# Fitting a nanobody to protein-L-isoaspartate O-methyltransferase

The surface this nanobody covers runs from a pair of aromatic side chains on a helix, across a hydrophobic strand, to neighbouring loops. It belongs to a bacterial protein-L-isoaspartate O-methyltransferase. All structures and outcomes here are computed, with nothing measured in the lab.

Target: MDYDRLVTHFEELDRSLFLEGEFKAYAEVDSALPIGYGQTISQPSLVLEMTRLLSPEEDSRVLEVGTGSGYQTALLAPFAKEVFTVERIRELSDQAQDRLEALGYGNIRFKVGDGSLGWPEEGPFDRIMVTAAAGRIPEELVDQMKEGGRMVIPVGPPSMQELLLVTKDLMGEVDVEAIENVRFVELKGKYGWR

Starting nanobody: QVQLVESGGGVVQPGRSLRLSCAASGSVPFIFVMGWYRQAPGKQRELVASIEFVGDITNYADSVKGRFTISRDNSKNTMYLQMNSLKPEDTAVYYCYAKQFPPYASSYPDGEEYWGQGTQVTVSS

The two are predicted to dock like this:
């Protein structure tokens, strides 16, 4: 991917458009902020780094698990052929859809559901971005990765997770690299912290 | 540091109403949840009601639904609990609490919790 173009889009993307109420005033603080329903908009520098690690291409079909506010979705959309985004919470999905459509993104598909199961009807995907913490790597998501594909996913217990880069080579062999410690909200569903 | 000051407690007869207030002061930016817990003698502290500031999303214990209403003043970090149709079982010390979202958090909503000193509510004939 073109990293200079990514940084330019990141710097131009107004995070306040993805926030409500008094938290709009903190849009430029490099921190996660609450967006309601017990959920957050992620720290901007982490969003940028996860996008860089994922490294979508212009012809990439990207699955995003955890639409949230739509902020990460907005950073992905210009660098992919199509983004398929899944959100468990209907109210957040509806808000994100309204924002992203108002901002002019035309290559995003929305689904309300358990994102740990992916979106098999639209798979496989070249890139999978997971923005909530799983207890273990979901098998359905690995199965929905194309050969040559990449997935970025936080995995670990509630106290702390590791951000993992999962790659599938052209032979279908899976490699997992731990990148850094992070702390995310739970990926509610089959692969949560139960 | 966040400081929480409760007011409005007292002694009332069954069926009457009280209104509790809690004002947050100090380092109040990033407060995103406020609420009320109560503790009767010899019992564990239990959630009564909470309000999440984004969307004004409320949550109530089943024992108070339909009788209690939580609200806040958007401009003042002040939270209210309207307690109607009070029962002897509502007798407890009522504690205001708040959660403050930590600065530089990566993506986790759990924040530091702050508690008021408590205000006594006694419902007796």
């Amino acid at each position: 991917m073109d990293y200079d173009r990514l940084v330019t889009h990141f710097e131009e993307l107004d995070r306040s458009l993805f926030l409500e109420g008094e938290f709009k005033a903190y849009a430029e603080v490099d921190s996660a902020l609450p967006i309601g329903y017990g959920q957050t908009i992620s720290q901007p520098s982490l969003v940028l780094e996860m996008t860089r690690l994922l490294s979508p291409e212009e012809d990439s079909r990207v699955l995003e698990v955890g639409t949230g506010s739509g902020y990460q979705t907005a950073l992905l959309a210009p660098f992919a052929k199509e983004v398929f985004t899944v959100e468990r919470i209907r109210e957040l999905s509806d808000q994100a859809q309204d924002r992203l459509e108002a901002l002019g993104y035309g290559n995003i598909r929305f689904k309300v559901g358990d994102g740990s199961l992916g979106w098999p009807e639209e798979g496989p995907f070249d890139r999978i971005m997971v923005t909530a913490a799983a207890g273990r790597i979901p098998e359905e998501l690995v199965d929905q990765m194309k050969e040559g594909g990449r997935m970025v996913i936080p995995v670990g217990p509630p106290s702390m997770q590791e951000l993992l880069l999962v790659t599938k080579d052209l032979m279908g062999e899976v490699d997992v690299e731990a990148i850094e410690n992070v702390r995310f909200v739970e990926l509610k569903g089959k692969y949560g912290w139960r | 540091q966040v400081q929480l000051v409760e007011s409005g407690g007292g002694v009332v007869q069954p069926g009457r109403s009280l209104r509790l207030s809690c004002a947050a002061s100090g380092s109040v930016p990033f407060i995103f949840v406020m609420g009320w817990y109560r503790q009767a003698p010899g019992k564990q502290r239990e959630l009564v009601a909470s309000i999440e500031f984004v969307g004004d999303i409320t949550n109530y214990a089943d024992s108070v639904k339909g009788r209690f209403t939580i609200s806040r003043d958007n401009s003042k970090n002040t939270m209210y609990l309207q307690m109607n149709s009070l029962k002897p079982e509502d007798t407890a010390v009522y504690y205001c609490y708040a959660k403050q979202f930590p600065p530089y958090a990566s993506s986790y909503p759990d924040g530091e919790e702050y508690w008021g000193q408590g205000t006594q509510v006694t419902v007796s004939s």

Numbering is sequential along each chain, not an antibody scheme. Every substitution is in the binder, and each trial is compared with the current lead, the best design so far.

## Trial 1: proline 103 to leucine

Problem: Pro103, in the binder's CDR3 loop, has no steady contact with the target. What does leucine do here?

Solution: The predicted effect is positive, and this becomes the current lead. Leu103 only grazes target Ser31 and Leu33, but binder Tyr104 now packs against target Val29. Removing proline's backbone constraint may let the loop settle differently.

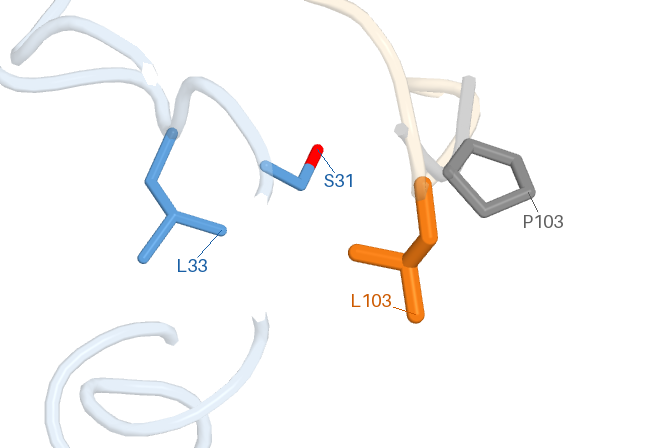
Proline 103 to leucine near target Ser31 and Leu33, with the old side chain gray, the new one orange and target residues blue. Only one of the repeated predictions is pictured each time, with dashes for its possible hydrogen bonds; a bond that most other predictions lack is treated as absent in the text.

## Trial 2: phenylalanine 30 to leucine, valine 54 to proline

Problem: In CDR1, Phe30 rests on target Phe23 and Tyr26. In CDR2, Val54 meets target Pro34, Ile35 and Gly36. How do other nonpolar residues fare?

Solution: The pair is predicted to strengthen binding and is carried forward. Leu30 keeps both aromatic partners, while Pro54 trades Gly36 for target Glu20 and Phe23. Binder Phe53 gains contact with Phe23 as binder Phe32 loses it. CDR2 may now cup that ring better, though neither substitution can take sole credit.

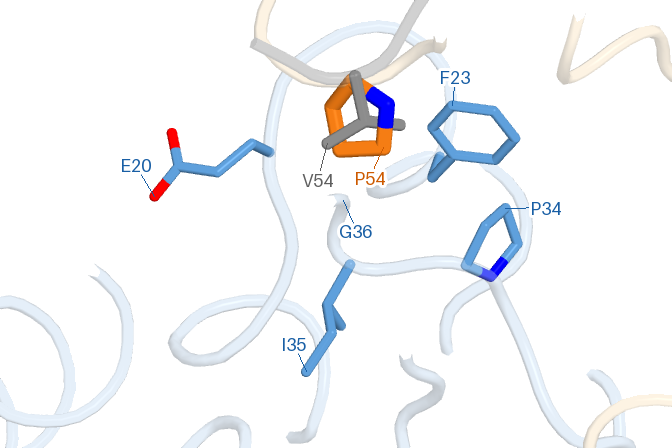
Valine 54 to proline, with target Glu20, Phe23, Pro34, Ile35 and Gly36.

## Trial 3: isoleucine 57 to tyrosine

Problem: Ile57 of CDR2 lies against target Gly36 and Tyr37. Does a ring with a hydroxyl suit this spot?

Solution: Binding is predicted to weaken, so Ile57 stays. Tyrosine keeps both contacts and adds a hydrogen bond to Tyr37, which leaves the decline unexplained.

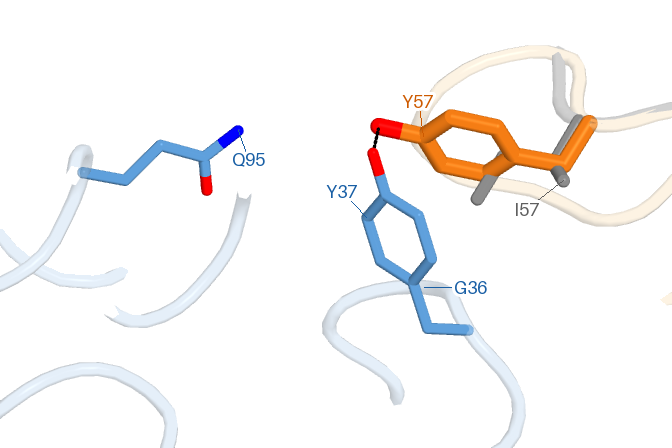
Isoleucine 57 to tyrosine, with target Gly36, Tyr37 and Gln95.

## Trial 4: phenylalanine 53 to methionine, proline 54 to asparagine

Problem: Both CDR2 residues touch target Phe23, and Pro54 also covers Glu20, Pro34 and Ile35. What happens without their rings?

Solution: The predicted effect is strongly negative. Met53 finds no steady partner. Asn54 touches Phe23 and hydrogen-bonds to the Pro34 backbone, but a salt bridge from binder Arg72 to target Glu22 disappears. The new bond probably cannot repay these losses.

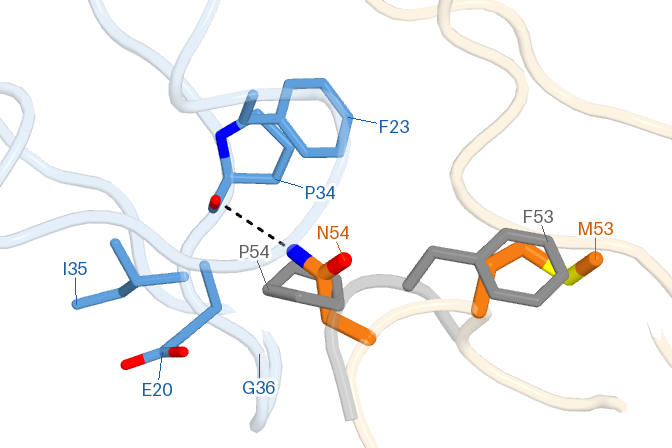
Proline 54 to asparagine and phenylalanine 53 to methionine, with target Glu20, Phe23 and Pro34 to Gly36.

## Trial 5: leucine 30 to methionine, phenylalanine 32 to leucine

Problem: Leu30 sits on target Phe23 and Tyr26, and binder Phe32 on target Pro34. How does CDR1 respond?

Solution: These substitutions are predicted to be damaging. The packing partners remain, Met30 adds a backbone hydrogen bond to target Glu22, and binder Pro54 reaches Gly36. However, the Arg72 salt bridge goes, as does a backbone bond from binder Ser107 to target Arg183, suggesting a shift felt across the interface.

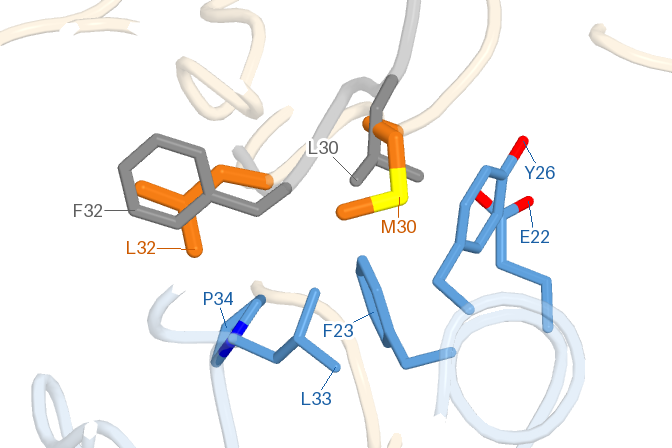
Leucine 30 to methionine and phenylalanine 32 to leucine, with target Glu22, Phe23, Tyr26, Leu33 and Pro34.

## Trial 6: phenylalanine 53 to glutamine, isoleucine 57 to tryptophan, serine 107 to tryptophan, tyrosine 108 to serine

Problem: Phe53 touches target Phe23, and Ile57 meets Gly36 and Tyr37. In CDR3, Ser107 bonds to target Arg183 and touches Phe184, while Tyr108 covers Gly38, Thr40 and Val185. What does redistributing this bulk do?

Solution: Predicted binding weakens sharply. Gln53 and Ser108 hydrogen-bond to target Glu22 and Arg183 respectively, but Trp57 loses Gly36 and the Arg72 bridge breaks. Trp107 abandons its backbone pairing for target Ala32, perhaps because it is too large for serine's place.

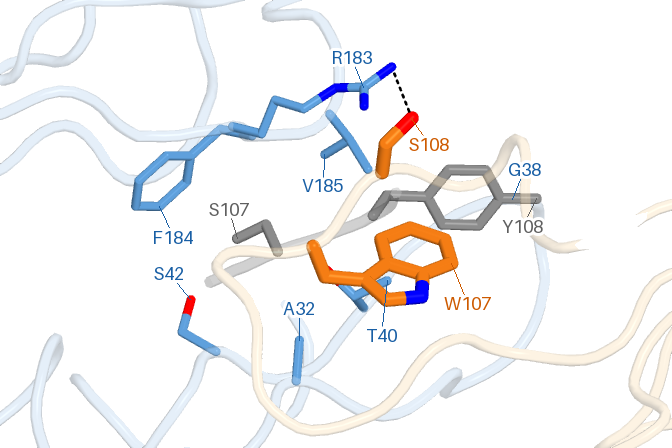
Serine 107 to tryptophan and tyrosine 108 to serine, with target Ala32, Thr40 and Arg183 to Val185.

## Trial 7: proline 54 to glutamate, serine 107 to alanine

Problem: Pro54 nestles among target Glu20, Phe23, Pro34 and Ile35, while Ser107 meets Arg183 and Phe184. What follows from adding a charge and removing a hydroxyl?

Solution: The pair is predicted to be very damaging, and the binder cannot be placed reliably. Glutamate near target Glu20 and Glu22 could be repelled, but that is only an inference.

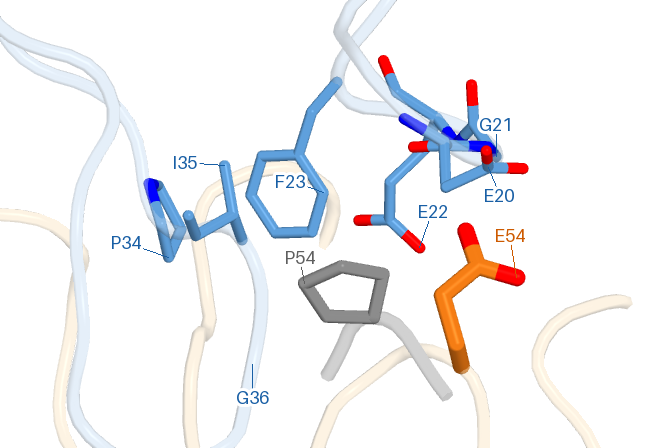
Proline 54 to glutamate, overlaid on the current lead's pose, with target Glu20 to Phe23 and Pro34 to Gly36.

## Trial 8: phenylalanine 53 to lysine, tyrosine 104 to glycine, serine 106 to glutamine, tyrosine 108 to glycine

Problem: Phe53 touches target Phe23, and Tyr104 makes a backbone bond to Ser31. Ser106 brushes target Ala32, Gln43, Leu46 and Arg183, while Tyr108 covers Gly38, Thr40 and Val185. How does a less aromatic binder fare?

Solution: The set is predicted to be advantageous and becomes the current lead. Lys53 still touches Phe23 and forms a salt bridge with target Glu22. Gly104 keeps its bond. Gln106 packs against target Leu46 and Val182 and bonds to the Gln43 and Arg183 backbones. Gly108 also pairs with Arg183, and binder Ser107 gains bonds to target Thr40 and Ser42. A slimmer CDR3 may lie closer, though the four contributions cannot be separated.

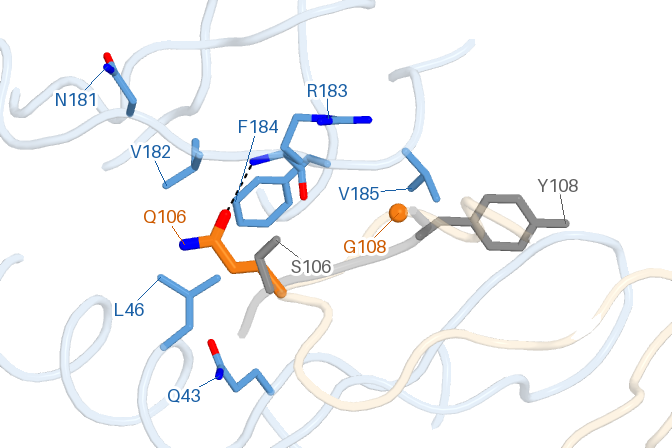
Serine 106 to glutamine and tyrosine 108 to glycine, with target Gln43, Leu46 and Asn181 to Val185.

## Trial 9: leucine 30 to phenylalanine, phenylalanine 101 to proline, alanine 105 to glycine, proline 109 to alanine

Problem: Leu30 meets target Phe23 and Tyr26. In CDR3, Phe101 spans target Ala32, Leu33, Pro34 and Thr40, Ala105 makes backbone bonds to Ser31 and Ala32, and Pro109 touches Thr40 and Val185. What does this reshaping bring?

Solution: A strongly negative effect is predicted, with no trustworthy binding position. Losing Phe101's broad packing is one plausible cause, and altered loop flexibility is another.

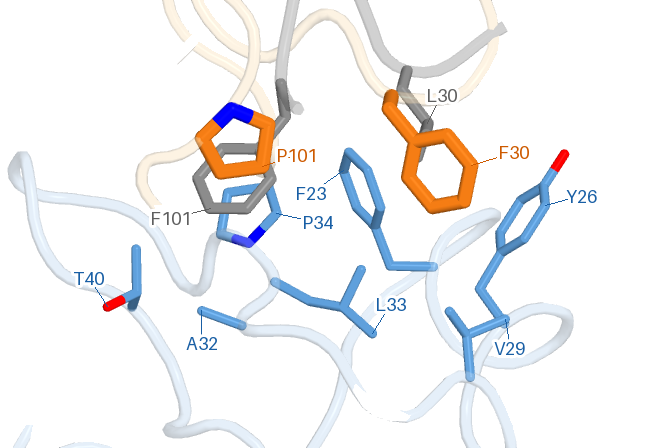
Leucine 30 to phenylalanine and phenylalanine 101 to proline, with target Phe23, Tyr26, Ala32 to Pro34 and Thr40.

## Trial 10: leucine 103 to arginine

Problem: Leu103 lightly touches target Tyr26, Val29 and Ser31. What does a longer, charged side chain do?

Solution: Arginine is predicted to weaken binding greatly, despite packing against Tyr26. The contacts offer little explanation, though an unpaired charge beside nonpolar residues may be costly.

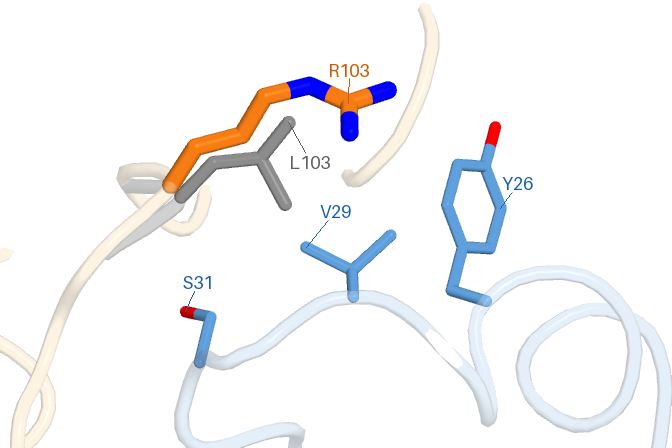
Leucine 103 to arginine, with target Tyr26, Val29 and Ser31.

## Trial 11: leucine 103 to alanine, glycine 104 to threonine

Problem: Leu103 skims target Tyr26, Val29 and Ser31, and Gly104's backbone bonds to Ser31. What if the bulk moves one position along?

Solution: The predicted effect is markedly negative. Ala103 no longer reaches Tyr26, and Thr104 loses the bond. Both glycine and tyrosine made that bond, so threonine's branching near the backbone may matter more than its size.

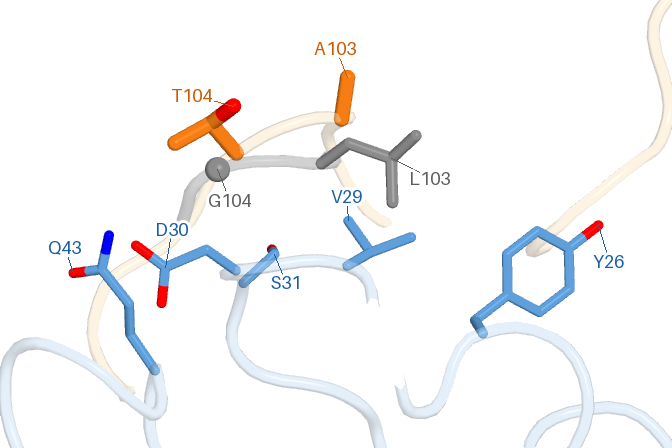
Glycine 104 to threonine and leucine 103 to alanine, with target Tyr26, Val29 to Ser31 and Gln43.

## Trial 12: isoleucine 57 to leucine, phenylalanine 101 to tryptophan, leucine 103 to phenylalanine, serine 107 to glutamine

Problem: Ile57 meets target Gly36 and Tyr37, Phe101 covers Ala32 to Pro34 and Thr40, and Leu103 skims Tyr26, Val29 and Ser31. Ser107 bonds to target Thr40, Ser42 and Arg183. How do mostly larger residues fit?

Solution: Together they are predicted to be highly damaging. Trp101 adds a bond to the Ala32 backbone and Phe103 packs against Tyr26 and Leu33, while Leu57 loses Gly36. Gln107 touches Thr40 and Val185 but forfeits serine's bonds, and binder Gly108 releases Arg183. That broken network probably outweighs the gains.

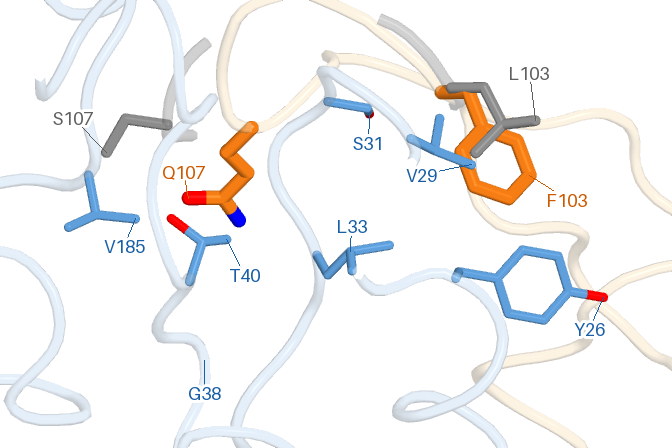
Serine 107 to glutamine and leucine 103 to phenylalanine, with target Tyr26, Leu33, Thr40 and Val185.

## Trial 13: lysine 53 to tyrosine, leucine 103 to proline

Problem: Lys53 pairs with target Glu22 and touches Phe23, while Leu103 skims Tyr26, Val29 and Ser31. What do rings do at both positions?

Solution: Binding is predicted to weaken severely, and the binder's placement becomes uncertain. Tyrosine cannot form the salt bridge, and proline undoes the first trial's substitution. Either could contribute.

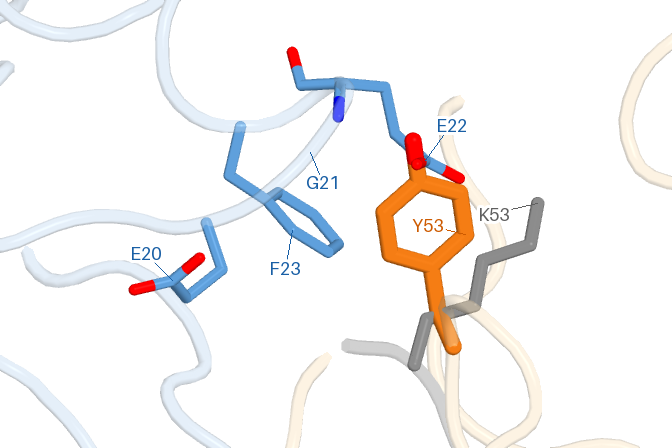
Lysine 53 to tyrosine, overlaid on the current lead's pose, with target Glu20 to Phe23.

## Trial 14: proline 54 to valine, phenylalanine 101 to leucine, proline 109 to alanine, aspartate 110 to alanine

Problem: Pro54 lies by target Phe23, Phe101 covers Ala32 to Pro34 and Thr40, and Pro109 touches Thr40 and Val185. Asp110 forms a salt bridge with target Arg183. How does a plain aliphatic set compare?

Solution: The predicted effect is negative. Val54 keeps proline's partners and adds Gly36, and CDR3 gains backbone bonds to target Ser31 and Gln43. But Leu101 loses Pro34 and Thr40, Ala109 loses steady contact, and Ala110 cannot pair with Arg183. These losses likely dominate.

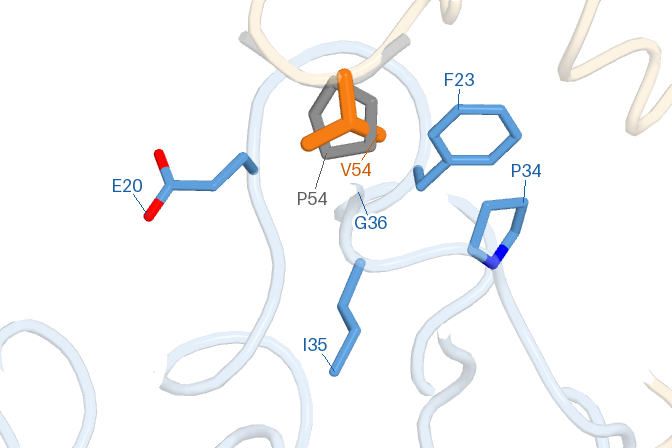
Proline 54 to valine, with target Glu20, Phe23, Pro34, Ile35 and Gly36.

## Trial 15: phenylalanine 32 to tryptophan

Problem: Binder Phe32 rests on target Pro34. What does a larger ring change?

Solution: Tryptophan is predicted to be damaging, so Phe32 stays. Trp32 still meets Pro34, and binder Leu103 now packs against target Tyr26. Nothing in these contacts accounts for the result.

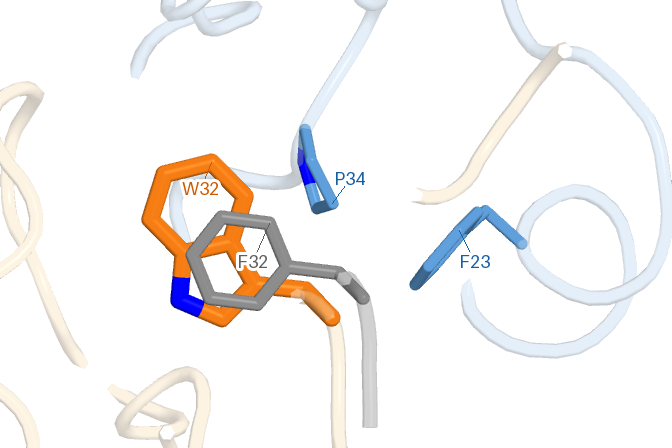
Phenylalanine 32 to tryptophan, with target Phe23 and Pro34.

## The final design

The best design comes from trial 8 and carries the substitutions of trials 1, 2 and 8. It is predicted to bind far better than the start, with a confidently modelled interface.

Final nanobody: QVQLVESGGGVVQPGRSLRLSCAASGSVPLIFVMGWYRQAPGKQRELVASIEKPGDITNYADSVKGRFTISRDNSKNTMYLQMNSLKPEDTAVYYCYAKQFPLGAQSGPDGEEYWGQGTQVTVSS

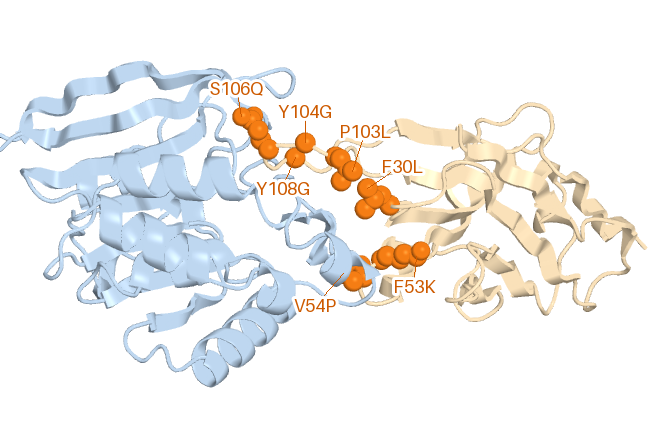
The final complex, with the target pale blue, the binder pale orange and side chains that differ from the start as orange spheres.

## What this target wants

The predictions favor nonpolar cover over the target's Phe23, Tyr26 and Ala32 to Tyr37 stretch, supplied by binder Leu30, Phe32, Pro54, Ile57 and Phe101. Binder Glu52 adds hydrogen bonds to the backbones of target Tyr37 and Gly38, and Leu103 is favored despite its light contact.

They also favor a slim CDR3 that offers backbone hydrogen bonds. Binder Gly104 and Ala105 meet target Ser31 and Ala32, while Gln106, Ser107 and Gly108 converge on target Arg183 and Pro109 packs nearby. Opposite charges complete the interface, with binder Lys53 facing target Glu22 and binder Asp110 facing Arg183.

On single substitutions, the predictions argue against tryptophan at binder position 32, tyrosine at 57 and arginine at 103. Less certainly, since they came in combinations, they disfavor polar residues at 54, smaller ones at 101 and bulky ones at 107.